We start with a 112-residue nanobody, modelled against a CSD domain-containing protein from Florenciella sp. virus SA2. Nothing here has been measured: every structure and every outcome is a prediction.

The target sequence, possibly just one domain of the protein, is: MQELYQVKWFSKKKGYGFVEGKDHNEYFVHHTDIQVENGFRYLKQGELIVGVPEKMENDKVKLARIASPMEGGHLMCEVEKLNSHSRRENREEDDI

The starting nanobody, numbered sequentially like the target rather than by an antibody scheme, is: EVQLVESGGGLVQAGGSLRLSCVASGIKLSKGINAWYRQPPGNERDWVATIFVDMILYADSVKGRFTVSRDNAKNTLYLQMNSLEPEDTATYYCWDQRSNIWGQGTLVTVSS

Backbone model:
């Protein structure tokens, strides 16, 4: 069961930020851990994500394998790709 | 084909209230993650509130003043805004995370 995290902030320029878990702890996020096929990888304040906590060298914890919390869902950074593929029938056939 | 249309914006005096609506078509909101964001003039979009099933989250700046809700029968997301301040002036957008579709926005102007 994947836990839900909310993006507290993310710097597009620096490529990293922090998210908050249900435990109210902050977790480091880096653009290279964002699981999107292509395009500019970023997160947006308020966005909900899932990911896997991994311990860093300095006892800090990051999230790996960052993805949308919904099956067949998206992250905000996929906007340009979705606009070019707005007729993605596989996703529209899912009952939501 | 998925479309979100916001309405309910306008000019209001500080201390006043407005209720925004976001009507969805082409997708059912009831099982999704839906959010309100706002874009103040000359700034980036800021997160306001999110609703996901039983979970409701608010930005600190609006907590206690704004209430998000969803009417599944009307496939509509609402934002009740009370005790409005000039800093709440922005174009308000609704967002459906599953489809990653935004509405076109509705302008709220709060005068002092």
């Amino acid at each position: 069961m994947q836990e839900l995290y909310q993006v507290k902030w993310f710097s597009k320029k620096k490529g990293y930020g922090f998210v908050e878990g249900k435990d109210h702890n902050e977790y480091f996020v880096h653009h290279t851990d964002i699981q999107v096929e292509n395009g500019f990888r970023y997160l947006k304040q308020g966005e909900l994500i899932v990911g896997v906590p991994e311990k860093m060298e300095n006892d800090k914890v990051k999230l790996a394998r960052i993805a949308s919390p919904m099956e067949g869902g998206h992250l905000m950074c996929e906007v340009e790709k979705l606009n070019s593929h707005s007729r993605r029938e596989n996703r529209e056939e899912d009952d939501i | 084909e998925v479309q979100l249309v916001e309405s309910g914006g306008g000019l209001v005096q500080a201390g006043g209230s407005l209720r925004l609506s976001c009507v969805a078509s082409g997708i059912k909101l009831s099982k999704g993650i839906n959010a309100w964001y706002r874009q103040p003039p000359g700034n980036e979009r800021d997160w306001v509130a999110t609703i996901f099933v039983d979970m409701i989250l608010y930005a600190d700046s609006v907590k206690g003043r704004f209430t998000v809700s969803r009417d599944n029968a009307k496939n509509t997301l609402y934002l009740q805004m009370n005790s409005l301040e000039p800093e709440d002036t922005a174009t308000y957008y609704c967002w459906d995370q599953r489809s990653n579709i935004w509405g076109q926005g509705t302008l709220v102007t709060v005068s002092s």

The nanobody uses both its loops and its framework. From CDR1, Ile33 lies against the target's Leu48, Pro69 and Met70. From CDR2, Phe52 and Met55 cover the target's Leu4. CDR3 runs along the target from Met70 to Met76, making hydrogen bonds to its backbone, while the binder's Tyr37, Trp95 and Trp102 gather around Met76. In the framework, Glu44 forms a salt bridge with the target's Lys44.

Each new design is compared with the best so far, which we call the parent.

## Design 1: S99I

With S99I in CDR3, predicted affinity decreases sharply, and we keep the parent. Serine only grazes the target's His74 and Leu82, and isoleucine does no more with Val79 and Asn83. The binder shifts, however: Tyr37 leaves the target's Met76, and Glu44 and Arg45 lose their bonds to its Lys44. The cost probably lies in these distant losses.

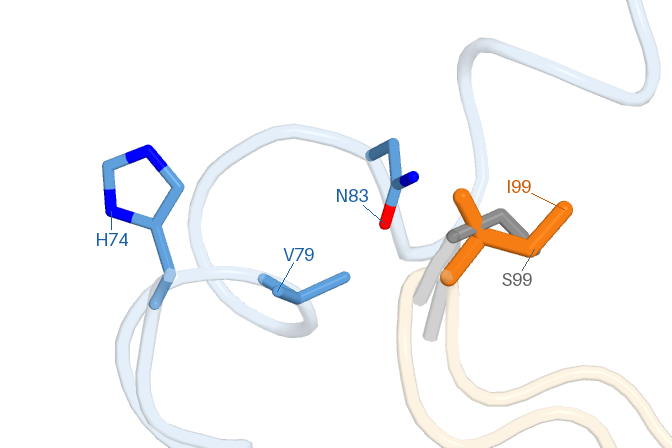
S99I beside target His74, Val79 and Asn83, with the old side chain gray, the new one orange and target residues blue. Dashes in these pictures mark polar contacts in a single prediction; a bond that most other predictions lack is treated as absent in the text.

## Design 2: L57F

L57F, in CDR2, is computed to be strongly unfavorable and is dropped. Leucine sits at the edge of the target's Gln6 and Leu48. With phenylalanine there is no reliable model of the complex, so we cannot trace the cause, but evidently a lightly touching residue can still matter.

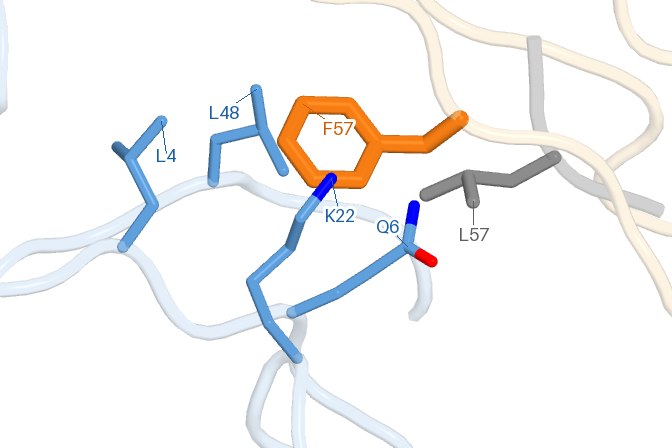
L57F with target Leu4, Gln6, Lys22 and Leu48.

## Design 3: K28R and G32N

Here CDR1 receives K28R and G32N, and predicted affinity increases. This becomes the parent. Neither lysine nor arginine at 28 holds a steady contact with the target. At 32, glycine merely brushes the target's Met70, whereas asparagine has a side chain to lay against it. That is a plausible source of the gain, though the substitutions are never tested apart.

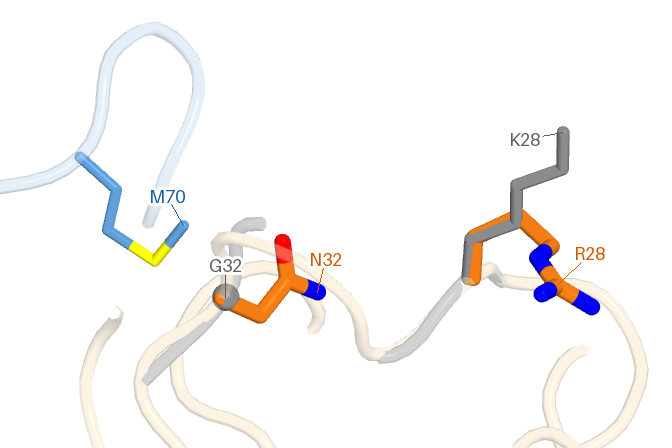
G32N and K28R with target Met70, the old binder laid onto the new pose.

## Design 4: R98K

The CDR3 substitution R98K is computed to be favorable, and we carry it forward. Both side chains are long and positive. Both rest on the target's Met70 and hydrogen-bond to the backbone of its Glu71, while the binder's own backbone bonds to His74. These unchanged contacts leave the gain unexplained.

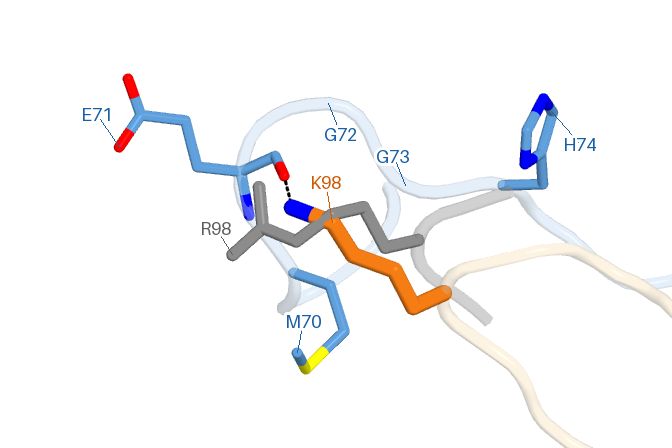
R98K along the target stretch from Met70 to His74.

## Design 5: I33V

I33V in CDR1 leaves predicted affinity about the same, so the parent stays. Valine, one carbon smaller, keeps the target's Leu48 and Met70 but lets go of Pro69. Meanwhile the binder's Thr50 and Phe52 settle against Leu48, and Gln97 against Met70, which may make up the difference.

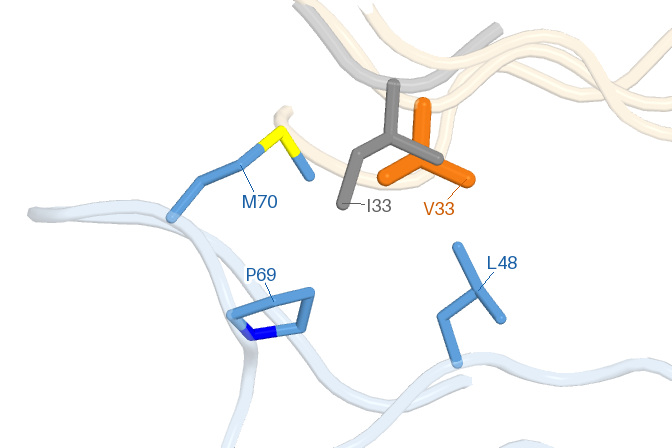
I33V with target Leu48, Pro69 and Met70.

## Design 6: W95Q and S99D

Pairing W95Q with S99D in CDR3 decreases predicted affinity, and neither is kept. Tryptophan covers the target's Glu47 and Met76, while glutamine hardly reaches Met76. Aspartate gains a hydrogen bond to the target's His74, but the binder moves. Despite some new contacts elsewhere, its Tyr37 leaves Lys44 and Met76, and its Glu44 loses the salt bridge. Uncovering the hydrophobic Met76 seems a likely cost, although either substitution could be responsible.

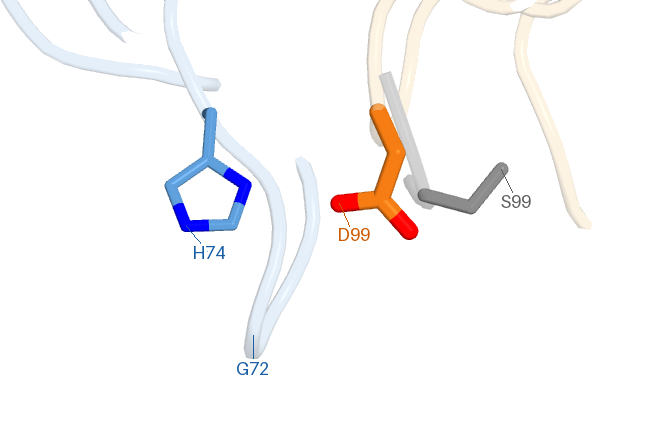
S99D with target Gly72 and His74.

## Design 7: S99F and N100T

S99F with N100T, again in CDR3, is computed to be unfavorable, and the parent stands. Phenylalanine finds no lasting partner. Threonine lies against the target's His74 and Val79 as asparagine does, but lacks its hydrogen bond to the Leu75 backbone. The binder's Lys98 also loses its backbone bond to His74. Among several gains and losses, this loosening of CDR3 may matter most, but we cannot assign it to one substitution.

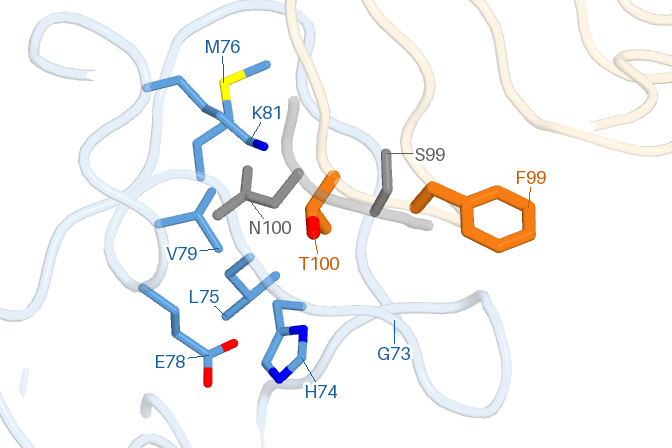
N100T and S99F near target His74, Leu75, Met76 and Val79.

## Design 8: L57E

Predicted affinity decreases steeply with L57E in CDR2, and we set it aside. Glutamate still skims the target's Gln6 but no longer Leu48, which the binder's Thr50 and Met55 now contact. Farther away, Lys98 loses its backbone bond to the target's His74. A charge beside a hydrophobic patch may be costly, though that cannot explain the phenylalanine result.

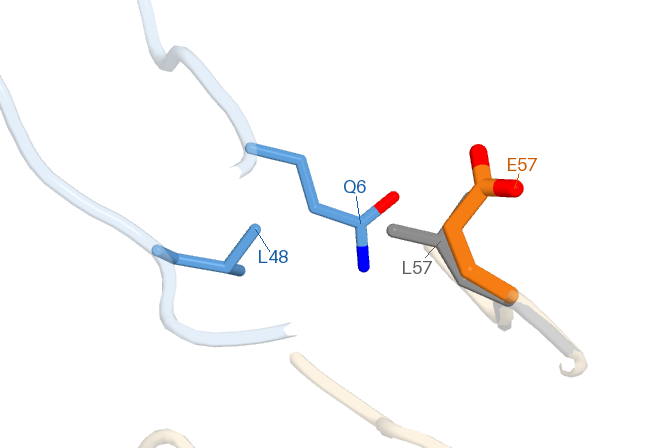
L57E with target Gln6 and Leu48.

## Design 9: M55Q

For M55Q, also in CDR2, predicted affinity decreases, so methionine remains. It lies against the target's Leu4, which glutamine scarcely touches. The two side chains are similar in length, suggesting that this surface prefers a nonpolar partner to an amide.

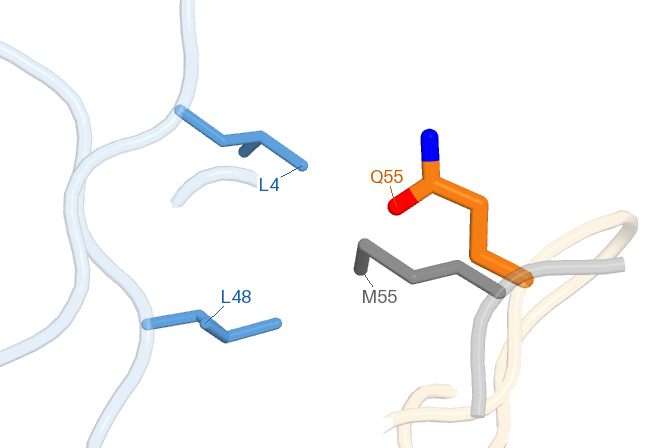
M55Q with target Leu4 and Leu48.

## Design 10: F52M and Q97R

F52M in CDR2 and Q97R in CDR3 are together computed to be very unfavorable, and both are discarded. In the parent, Phe52 covers the target's Leu4, and Gln97 hydrogen-bonds to the backbone of Leu48 and His74. The new design has no dependable pose. Removing the ring or inserting a long, charged side chain could each be to blame.

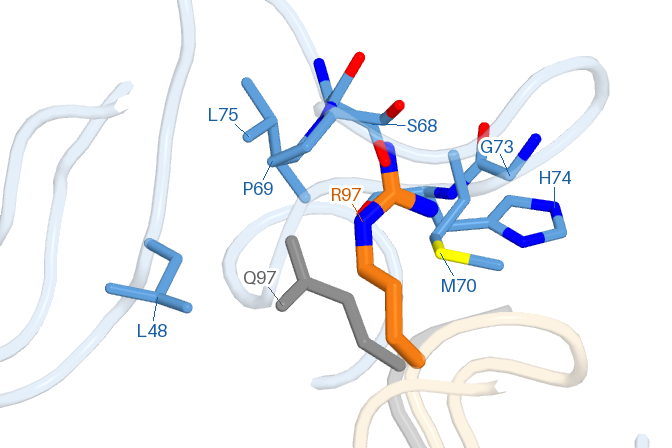
Q97R among target Leu48, Met70 and His74, with the variant laid onto the earlier design's pose.

## Design 11: I101H

With I101H in CDR3, predicted affinity is essentially unchanged, and we stay with the parent. Neither side chain makes steady contact with the target, which probably explains the tolerance.

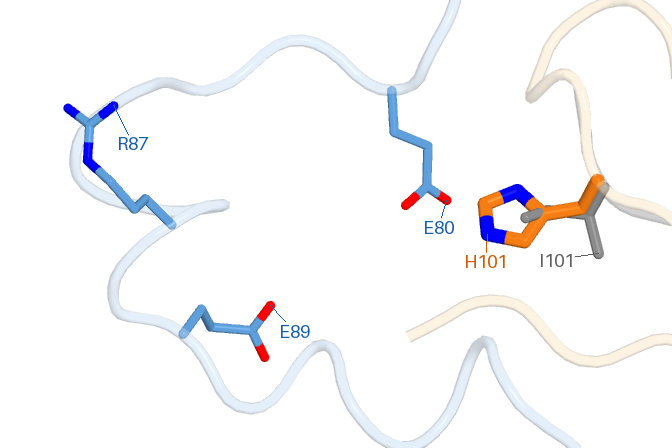
I101H with target Glu80, Arg87 and Glu89.

## Design 12: Q97V

Q97V in CDR3 increases predicted affinity and gives us a new parent. Glutamine's hydrogen bonds to the target backbone at Leu48 and His74 give way to valine's nonpolar contact with Met70 and a backbone-to-backbone bond with His74.

The whole binder also shifts. Its Trp95 and Trp102 engage the target's helical Val79, and its Glu44 gains a salt bridge to Lys12. In exchange, Tyr37 releases the target's Lys44 and Gln45, and Trp47 releases Gln6. A compact hydrophobic residue may let CDR3 sit more snugly, although the gain could come from the wider rearrangement.

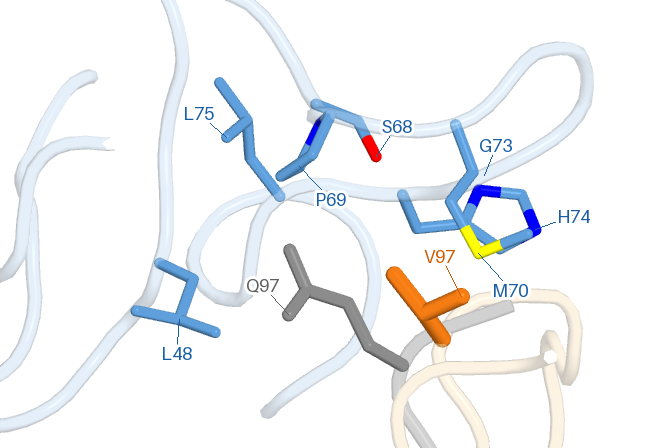
Q97V with target Leu48, Pro69, Met70 and His74.

## Design 13: L57Y

L57Y in CDR2 brings a large decrease in predicted affinity and is not retained. Yet tyrosine sits more fully against the target's Gln6 and Leu48 than leucine does, and the binder's Val97 picks up Gly73. The contacts do not explain this result, and they remind us that touching more of the target need not help.

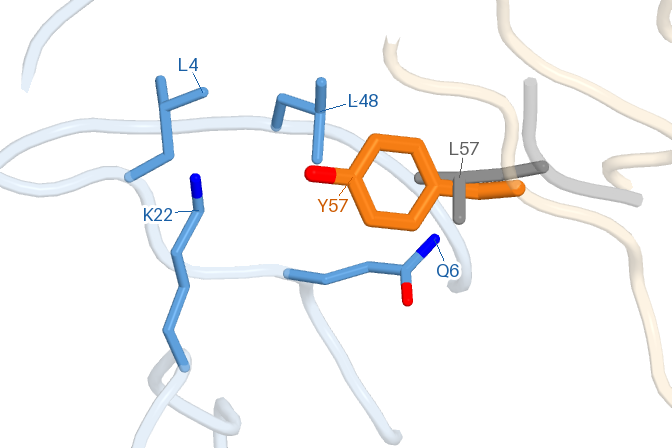
L57Y with target Leu4, Gln6, Lys22 and Leu48.

## Design 14: F52Q

The CDR2 substitution F52Q is computed to be highly unfavorable, so phenylalanine stays. The ring that covers the target's Leu4 becomes a flexible, polar amide, and no convincing pose emerges. This time position 52 changes alone, so we can infer that the phenylalanine itself matters.

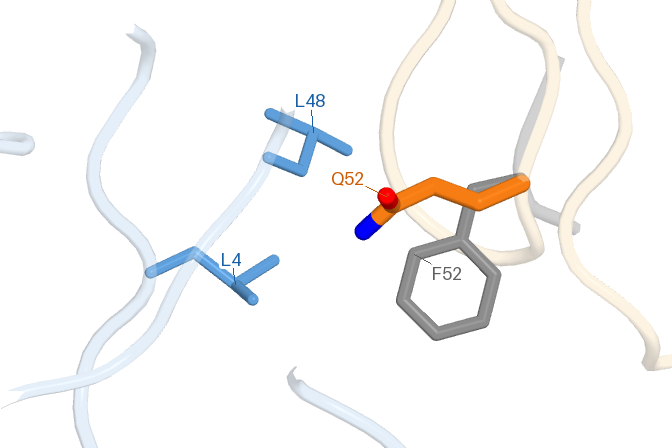
F52Q with target Leu4 and Leu48, the variant laid onto the earlier design's pose.

## Design 15: F52L and L57F

When F52L and L57F exchange these CDR2 side chains, predicted affinity decreases greatly, and the parent is unchanged. The contacts with the target's Leu4, Gln6 and Leu48 cannot be followed, because the pose is uncertain. L57F alone has a similar effect in an earlier parent, so we learn little about leucine at 52.

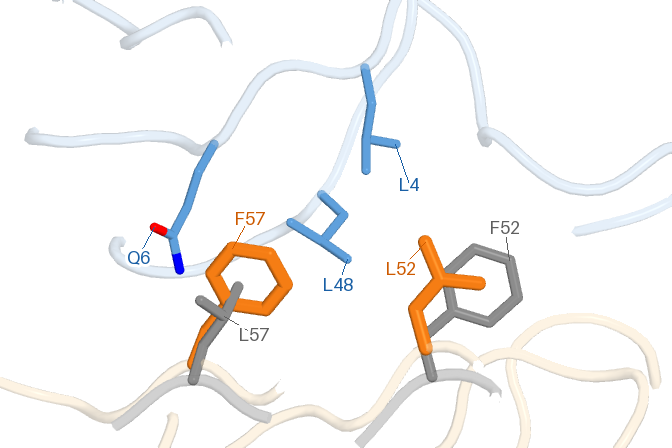
L57F and F52L with target Leu4, Gln6 and Leu48.

## Design 16: T50S

T50S in CDR2 makes little difference to predicted affinity and is not adopted. Threonine lightly touches the target's Gly46 and Leu48, and serine, lacking the methyl group, has no steady contact. The binder's Leu57 now rests on Leu48, perhaps compensating.

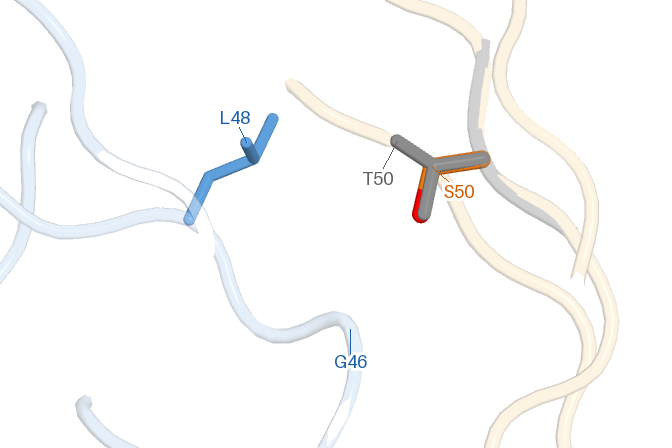
T50S with target Gly46 and Leu48.

## Design 17: V97Y and K98D

Combining V97Y and K98D in CDR3 is computed to be strongly unfavorable, and we keep the parent. There, both residues lie against the target's Met70, and Val97 pairs its backbone with His74. The new design yields no trustworthy pose. Tyrosine may be too bulky, or aspartate poorly suited to Met70 and the neighboring acidic Glu71, and we cannot separate the two.

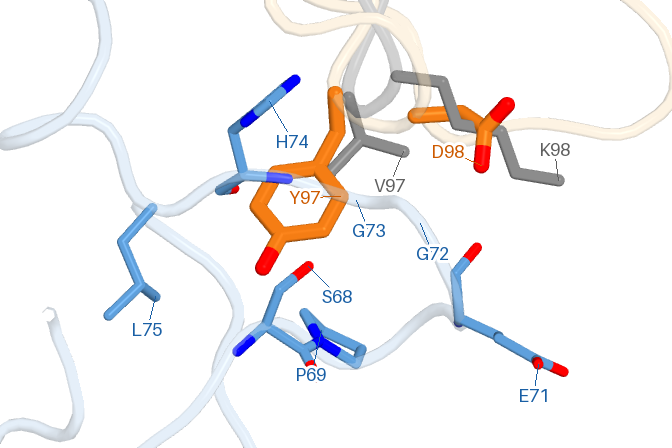
V97Y and K98D near target Pro69, Glu71 and His74, with the variant laid onto the earlier design's pose.

## What the predictions favor

The best overall is design 12, which carries K28R, G32N, R98K and Q97V. Its interface is confidently modelled, and its predicted affinity is far higher than that of the starting design.

Its sequence is: EVQLVESGGGLVQAGGSLRLSCVASGIRLSKNINAWYRQPPGNERDWVATIFVDMILYADSVKGRFTVSRDNAKNTLYLQMNSLEPEDTATYYCWDVKSNIWGQGTLVTVSS

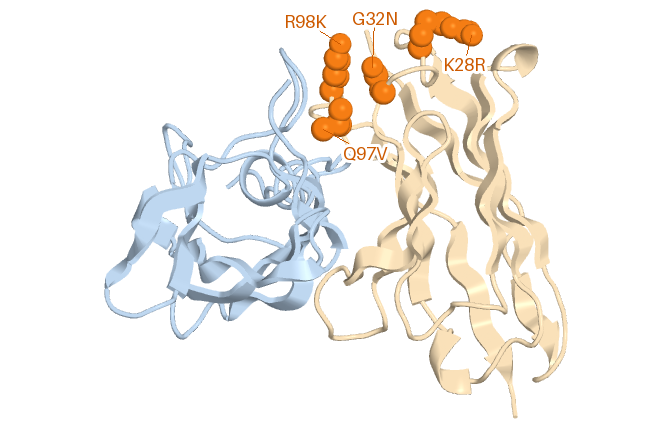
The final complex, with the target pale blue, the binder pale orange and side chains that differ from the start as orange spheres.

The predictions favor a binder that covers the target's hydrophobic side chains. Around the target's Met70, that means Asn32, an aliphatic residue at 33, a compact valine at 97 and lysine at 98, with CDR3 paired to the backbone of His74. The target's helical Met76 is met by the aromatic Tyr37, Trp95 and Trp102, and both tryptophans also reach Val79. The binder's acidic Glu44 pairs with the target's Lys12 and Lys44, although this position is never varied.

At the target's Leu4 and Leu48, the predictions favor Phe52, Met55 and Leu57. They argue against glutamine at 52 or 55, and against aromatic or acidic residues at 57. Serine is the safest choice at 99, and the designs with bulky residues at 97 fare badly, though only in combination with other substitutions. Modest changes at 33, 50 and 101 are tolerated. Overall, this target appears to want well-fitted nonpolar contacts and a closely held CDR3, with no bulk added simply to touch more surface.